A patch of helix that sets greasy side chains beside acidic ones poses a chemical problem: a binder has to cover the nonpolar surface without stranding carboxylates away from water or a polar partner. Here the patch belongs to a Rap1a immunity protein domain-containing protein from Pseudomonas, and the binder is a nanobody. Nobody has measured binding for these designs; every structure and outcome is a computed prediction.

Target sequence: MASAANYATCLLDKLPGVENQAATTAAVVMCEADYPGGMAKVPQGDSRGVFASYRSGSECTLEKSRDTRFVRAVQLISSACHRLYDQPQPPTRKPDLFDEFNIKP

Starting nanobody: EVQLVESGGGLVQAGGSLRLSCAASGSVSSIDFMGWYRQAPGKQRVVVASIKSGRPPKYSNSVKGRFTISRDNAKNTVYLQMNSLKPEDTAVYYCWLVGDDYELYWGQGTQVTVSS

Predicted complex (target, then binder):
Amino acid sequence: MASAANYATCLLDKLPGVENQAATTAAVVMCEADYPGGMAKVPQGDSRGVFASYRSGSECTLEKSRDTRFVRAVQLISSACHRLYDQPQPPTRKPDLFDEFNIKP
Amino acid sequence: EVQLVESGGGLVQAGGSLRLSCAASGSVSSIDFMGWYRQAPGKQRVVVASIKSGRPPKYSNSVKGRFTISRDNAKNTVYLQMNSLKPEDTAVYYCWLVGDDYELYWGQGTQVTVSS
Repeated sequence: MASAANYATCLLDKLPGVENQAATTAAVVMCEADYPGGMAKVPQGDSRGVFASYRSGSECTLEKSRDTRFVRAVQLISSACHRLYDQPQPPTRKPDLFDEFNIKP
Repeated sequence: EVQLVESGGGLVQAGGSLRLSCAASGSVSSIDFMGWYRQAPGKQRVVVASIKSGRPPKYSNSVKGRFTISRDNAKNTVYLQMNSLKPEDTAVYYCWLVGDDYELYWGQGTQVTVSS
């Protein structure tokens, strides 16, 4: 709750309720314009803490996507939620062998 | 309906300058949030600069201090002054505008080529 606004919080502000690809793209453009560097500039777990609105990325995703049925928008909400509310994990050398679909957890 | 017309691109030597213009026309009653993206060959589009009423312009780190975005509200035109150009600035530059209902408009793109 004390963290500054960033690309991920911008997505969580604009994406809930969008209904189609065009609106989703507009939200992303607005957030990228307001927060150059995008998700890469958002520290993992940046919204965690005693006063955090959500305990996990999964809880955040459930609450923020409650009224959002467009899959691409839900995927972006989930990515932002997990970036902000999941615990930081130190870099690991064990490989994850699954493909990413242009949205990073 | 809004139309965006870009101009000012071209070929320039490294260290040179260009000024891009983007004129918005059509039935938009308010033009509040405009900016520029660029796309280099084989790369995804990336933000360059944006301008929104009531706050300072924003820039990507790669252009900060070299590029200046400005707006002429009387002409509904946004400008991108590009100084100290580098070969890595070579790209197609796209003007964009977001309207009130998340309606996104793009210009046609203008090529900027910076030779070393």

Residues are numbered sequentially along each chain, not by an antibody scheme. The site centres on the target's helical V29, M30, E32, A33 and D34, with P36 in the adjoining loop. Each mutant is made from, and compared with, the best design so far, called the incumbent.

## Mutant 1: K52F

The binder's K52, in CDR2, has no lasting contact with the target. What happens when K52F puts an aromatic ring there?

Prediction: Computed affinity falls sharply, and no reliable binding pose emerges. With no target contact to lose, the interface does not explain the drop.

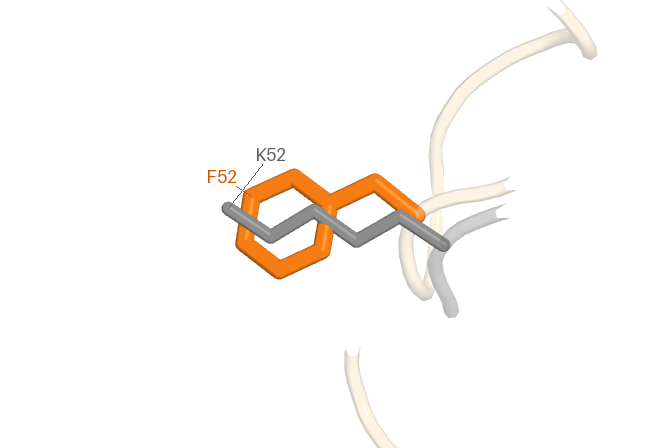
K52F overlaid on the earlier pose, with the old side chain gray and the new one orange; target residues, blue in close-ups, are too distant to appear. These views use one predicted model apiece and draw its polar contacts as dashes; only those that persist from model to model count as bonds in the text.

## Mutant 2: R55F and K58S

In CDR2, R55 forms a salt bridge with target D34, while K58 rests against that aspartate and hydrogen-bonds to its backbone. How do R55F and K58S fare together?

Prediction: The mutant badly underperforms in silico and cannot be placed with confidence. Removing two positive charges beside an acid is a plausible cause, though their shares cannot be separated.

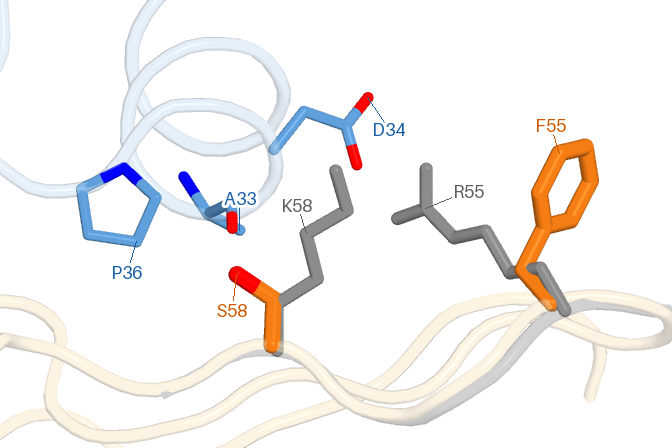
R55F and K58S overlaid on the earlier pose, with target A33, D34 and P36.

## Mutant 3: S50V and R55H

S50, also in CDR2, hydrogen-bonds to the backbone of target A33, and R55 pairs with target D34. What follows from S50V with R55H?

Prediction: The pair is predicted to impair binding severely, leaving the pose uncertain. Valine has no hydroxyl, and histidine is shorter than arginine and mostly neutral, so either polar link could be lost.

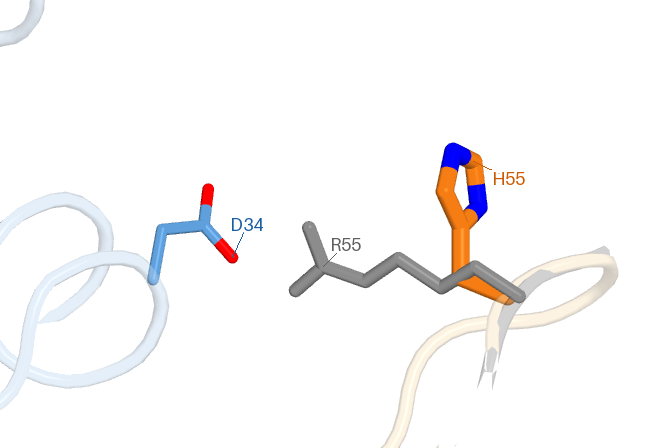
R55H overlaid on the earlier pose, beside target D34.

## Mutant 4: F33R

The binder's F33, in CDR1, lies across target M30, A33 and D34. How does F33R, which trades the ring for a positive charge, compare?

Prediction: Modelled affinity falls, with no dependable pose. Arginine could in principle pair with the aspartate, but it probably covers the methionine and alanine less well than a ring.

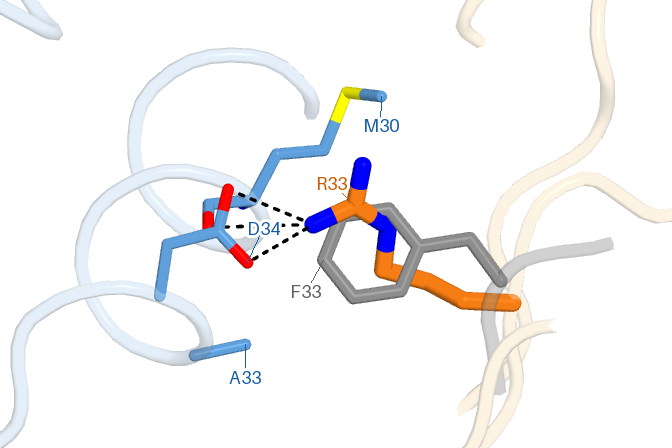
F33R with target M30, A33 and D34.

## Mutant 5: F33Y and V98I

F33 covers target M30, A33 and D34, and V98 in CDR3 touches target M30. What if F33Y adds a hydroxyl and V98I an extra carbon?

Prediction: The mutant outperforms the starting design in silico and becomes the incumbent. Y33 keeps the ring's contacts and gains a hydrogen bond to target D34, while I98 reaches target V29 as well as M30. Together these gains apparently outweigh a cost elsewhere, as the binder's Y102 lets go of target K14 and A23.

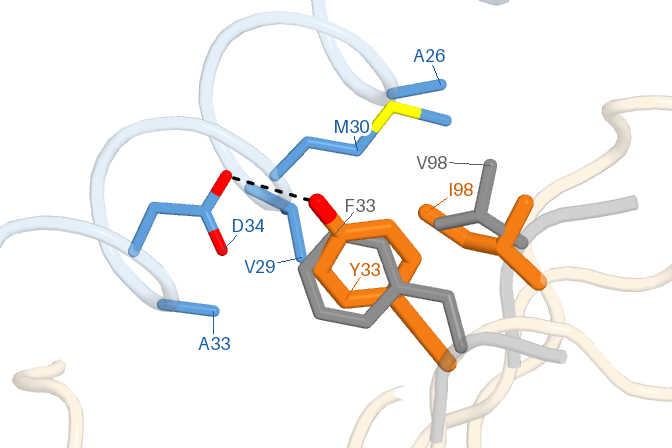
F33Y and V98I with target A26, V29, M30, A33 and D34.

## Mutant 6: Y33A and Y102F

Y33 now both covers the helix and bonds to target D34, whereas Y102 in CDR3 only grazes target A26. What comes of Y33A with Y102F?

Prediction: A large fall in affinity is expected, and the nanobody finds no convincing pose. Losing the ring at position 33 seems the likelier cause, but this mutant does not isolate it.

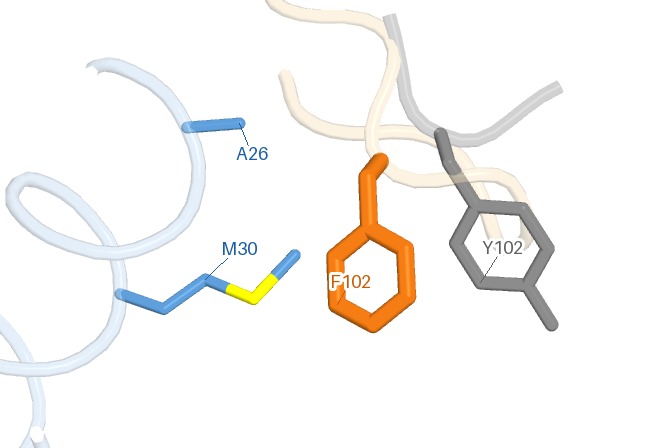
Y102F overlaid on the earlier pose, with target A26 and M30.

## Mutant 7: G99T

G99 in CDR3 makes no consistent contact with the target. Does giving it a side chain, through G99T, matter?

Prediction: Computed affinity rises, and T99 joins the incumbent. Threonine makes no consistent contact either, so the interface offers no explanation. One possibility is that replacing a flexible glycine steadies the loop.

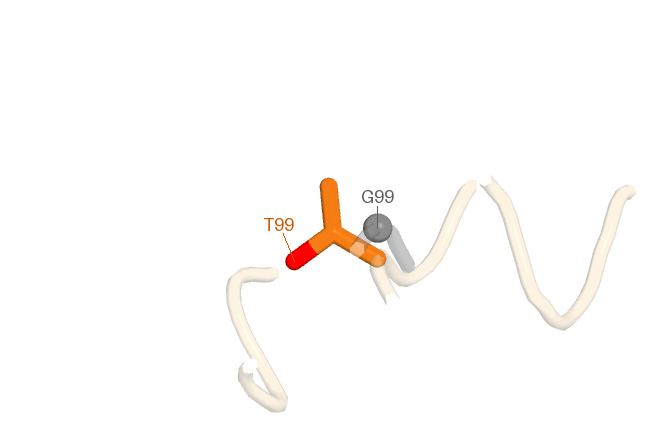
G99T, with no target residue near enough to draw.

## Mutant 8: K58E and Y102P

In this incumbent, K58 touches target D34 and P36 and bonds to the aspartate's backbone, while Y102 leans on target M30. How do K58E and Y102P perform?

Prediction: They underperform by a wide margin in silico. P102 still meets target M30, but E58 retains only target P36. An acid probably sits poorly near the aspartate, although proline may also distort CDR3.

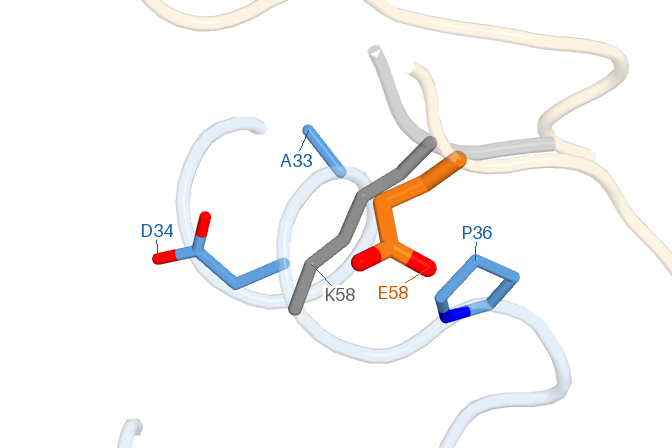
K58E with target A33, D34 and P36.

## Mutant 9: S50Y

S50 sits against target A33 and bonds to its backbone. What does S50Y do by carrying the hydroxyl on a ring?

Prediction: It is predicted to impair binding greatly, and no trustworthy pose remains. Serine's short reach implies a close approach to the helix, which likely leaves no room for tyrosine.

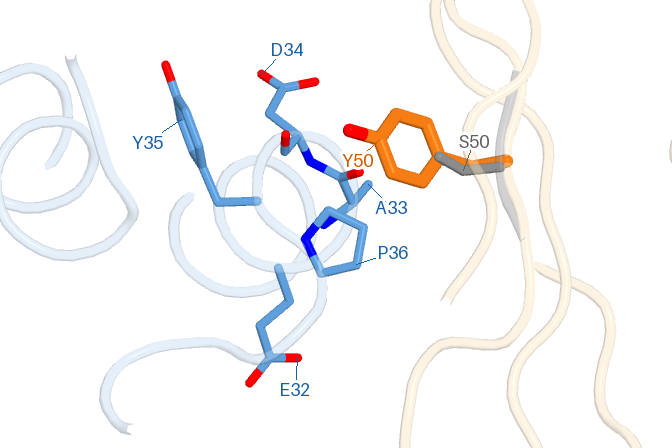
S50Y overlaid on the earlier pose, with target E32, A33, D34, Y35 and P36.

## Mutant 10: Y33F

Y33 spans target M30, A33 and D34 and hydrogen-bonds to the last. What happens when Y33F restores the original phenylalanine?

Prediction: Modelled affinity falls steeply. F33 touches the same residues but lacks the hydrogen bond. Because only the hydroxyl differs, this is good evidence that its bond to target D34 matters in this incumbent.

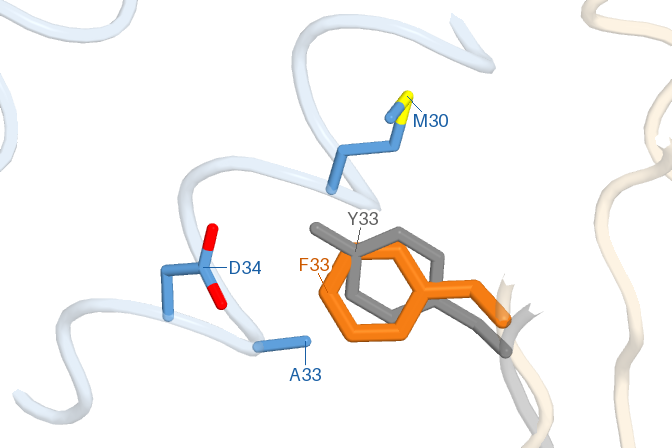
Y33F with target M30, A33 and D34.

## Mutant 11: K58D

K58 lies along target D34 and P36, bonding to the backbone of the former. What is the effect of K58D alone?

Prediction: The mutant underperforms in silico. The backbone bond disappears and D58 places a negative charge close to target D34, suggesting that repulsion contributes.

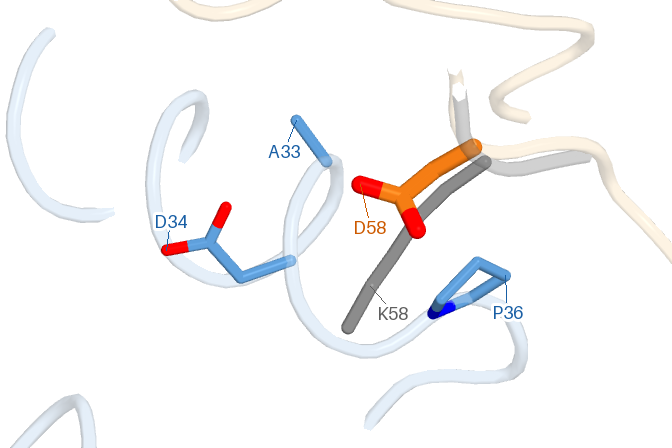
K58D with target A33, D34 and P36.

## Mutant 12: S50W and I98Y

S50 bonds to the backbone of target A33, and I98 covers target V29 and M30. How does the interface respond to two aromatics, S50W and I98Y?

Prediction: Expected affinity falls far below the incumbent's, and the pose is unresolved. Tryptophan plausibly crowds position 50, as tyrosine seems to; the role of Y98 stays unknown.

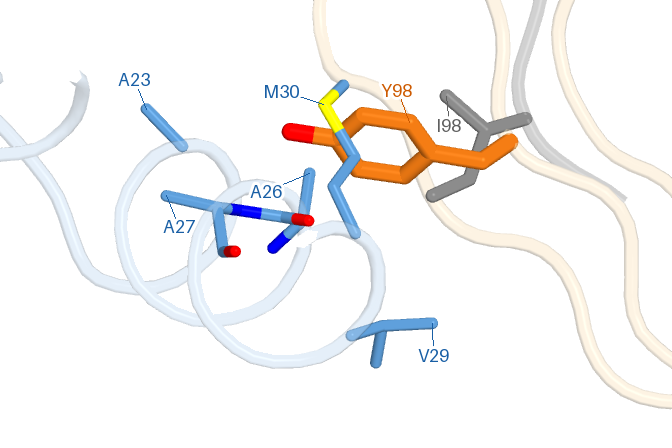
I98Y overlaid on the earlier pose, with target A23, A26, A27, V29 and M30.

## Mutant 13: Y33L

Y33 offers a ring to target M30 and A33 and a hydroxyl to target D34. Where does the aliphatic replacement Y33L leave the design?

Prediction: It underperforms heavily in silico, without a credible pose. Leucine is hydrophobic but supplies neither a flat face nor a hydrogen bond, and this spot appears to favor a residue with both.

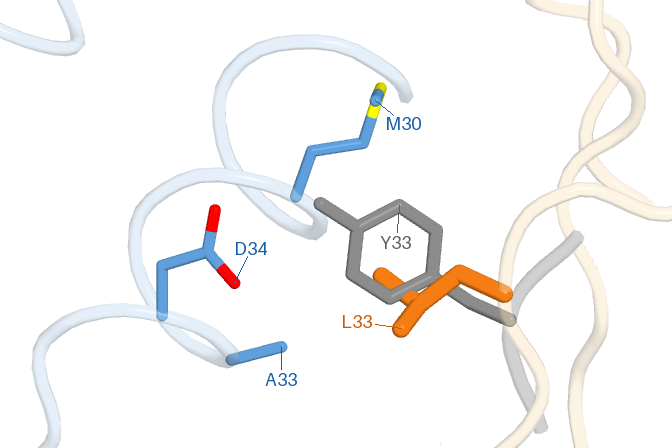
Y33L with target M30, A33 and D34.

## Mutant 14: K58H and W96Y

K58 bonds to the backbone of target D34, and the framework's W96 covers target V29 and A33. What results from K58H with W96Y?

Prediction: The combination is predicted to impair binding substantially. H58 stays against target D34 and P36 without the hydrogen bond, and the smaller Y96 keeps target V29 but loses A33. Either loss could be responsible.

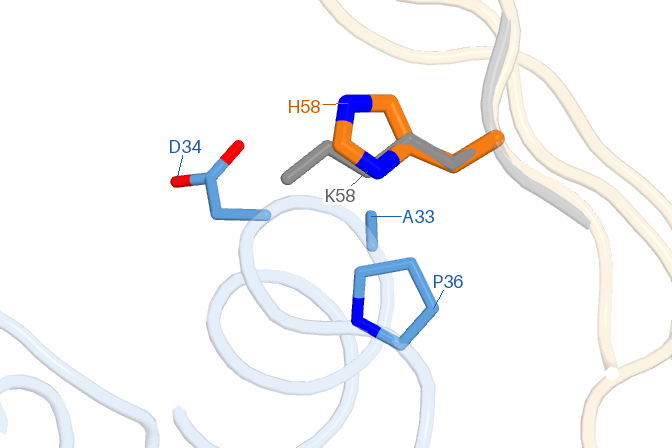
K58H with target A33, D34 and P36, the old binder overlaid on the new pose.

## Mutant 15: K58N

K58 brings a positive charge and a backbone hydrogen bond to target D34, and also touches target P36. How does the neutral amide of K58N compare?

Prediction: Computed affinity is essentially unchanged, so the incumbent keeps K58. N58 bonds to the backbone of target A33 instead. This suggests that a backbone hydrogen bond matters more here than a positive charge.

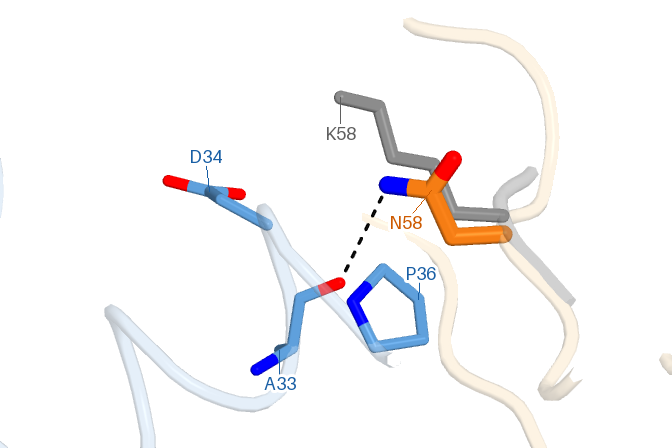
K58N with target A33, D34 and P36.

## Mutant 16: S50I and Y59E

S50 holds the backbone of target A33, while Y59, also in CDR2, just brushes target P36. What do S50I and Y59E bring?

Prediction: Modelled affinity falls a long way, and no clear pose forms. Isoleucine's branched side chain cannot replace serine's hydrogen bond, and E59 adds an acid near an acidic site, so both are suspects.

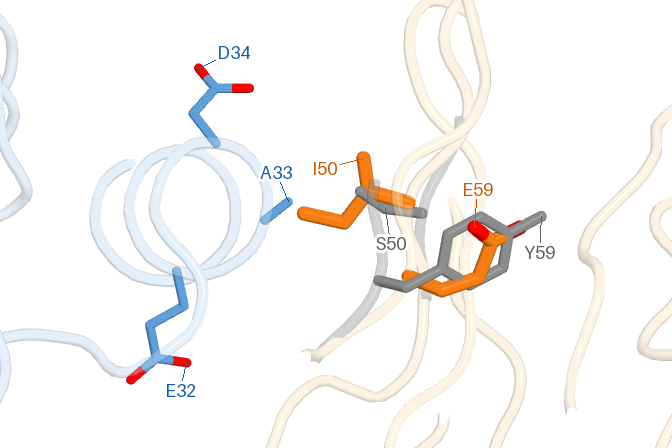
S50I and Y59E overlaid on the earlier pose, with target E32, A33 and D34.

## Mutant 17: I98L

I98 nestles against target V29 and M30. Does moving its branch point, with I98L, make a difference?

Prediction: The mutant roughly ties in silico, and I98 stays. L98 touches only target M30, and the binder's L104 loses target A26, so the exact hydrophobic fit here seems forgiving.

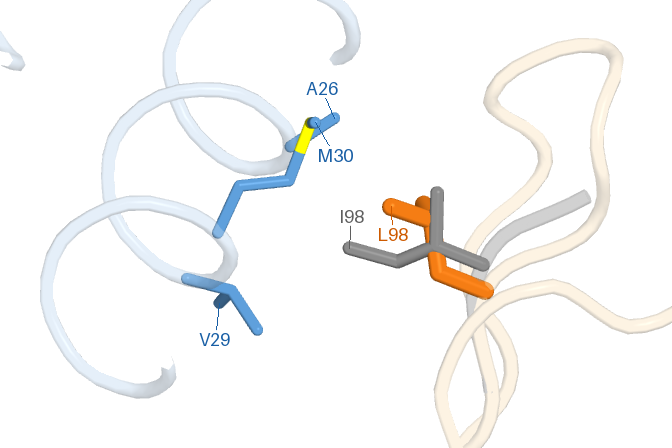
I98L with target A26, V29 and M30.

## Mutant 18: S50N and Y102R

S50 touches target A33 and bonds to its backbone, and Y102 rests on target M30. What is the effect of S50N with Y102R?

Prediction: The pair is predicted to improve binding, and both mutations enter the incumbent. N50 preserves serine's interactions, as a compact hydrogen-bond donor can. R102 still lies on target M30 but approaches the like charge of target K14. These contacts do not explain the gain, and neither mutation can be credited alone.

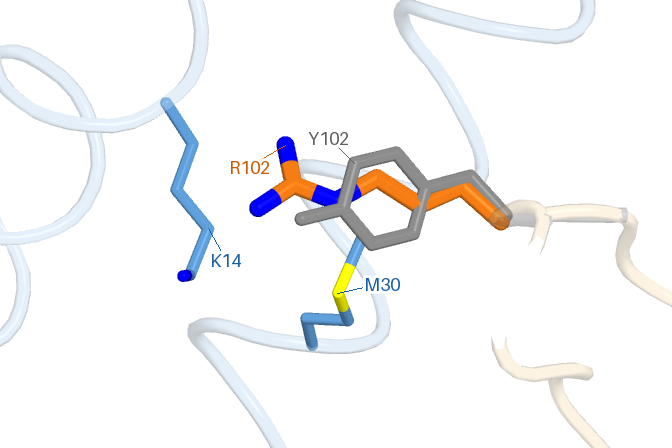
Y102R with target K14 and M30.

## Mutant 19: Y33F and N50S

Y33 hydrogen-bonds to target D34, and N50 to the backbone of target A33. What if Y33F and N50S return both to their starting residues?

Prediction: The mutant underperforms drastically in silico and has no well-defined pose. The missing tyrosine hydroxyl could suffice, given mutant 10, so the value of asparagine over serine remains open.

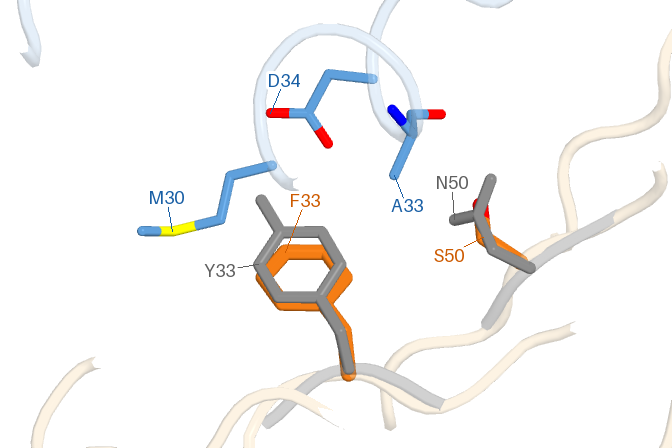
Y33F and N50S overlaid on the earlier pose, with target M30, A33 and D34.

## What the predictions favor

The best design is mutant 18, which carries F33Y, S50N, V98I, G99T and Y102R. It far outperforms the starting nanobody in silico, although its interface is predicted with only moderate confidence.

Final sequence: EVQLVESGGGLVQAGGSLRLSCAASGSVSSIDYMGWYRQAPGKQRVVVANIKSGRPPKYSNSVKGRFTISRDNAKNTVYLQMNSLKPEDTAVYYCWLITDDRELYWGQGTQVTVSS

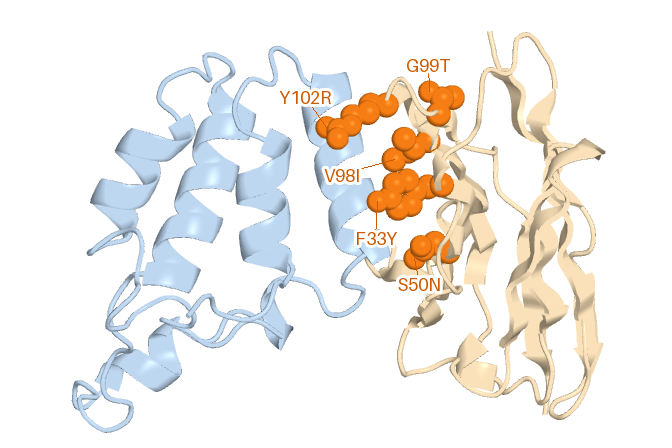
The final complex, with the target pale blue, the binder pale orange and the side chains that differ from the start as orange spheres.

The predictions favor a binder that surrounds target D34 with polar partners. The clearest preference is tyrosine at binder position 33, whose ring covers the helix while its hydroxyl bonds to the aspartate. R55 supplies a salt bridge, though it is never mutated alone. Position 58 suits a side chain that can bond to the target backbone, lysine or asparagine, and position 50 a small polar one, serine or asparagine.

Next to this cluster, the binder's W96, I98, L104 and W106 form a hydrophobic cover around target V29, with leucine serving about as well at 98. Framework Y37 joins that cover and hydrogen-bonds to target E32. Threonine is preferred to glycine at binder position 99, despite making no regular contact.

The predictions argue against giving up the binder's Y33, placing an acid at 58 or putting phenylalanine at 52. They also disfavor a bulky ring at 50, and probably branched nonpolar residues there too, although those appear only in paired mutations.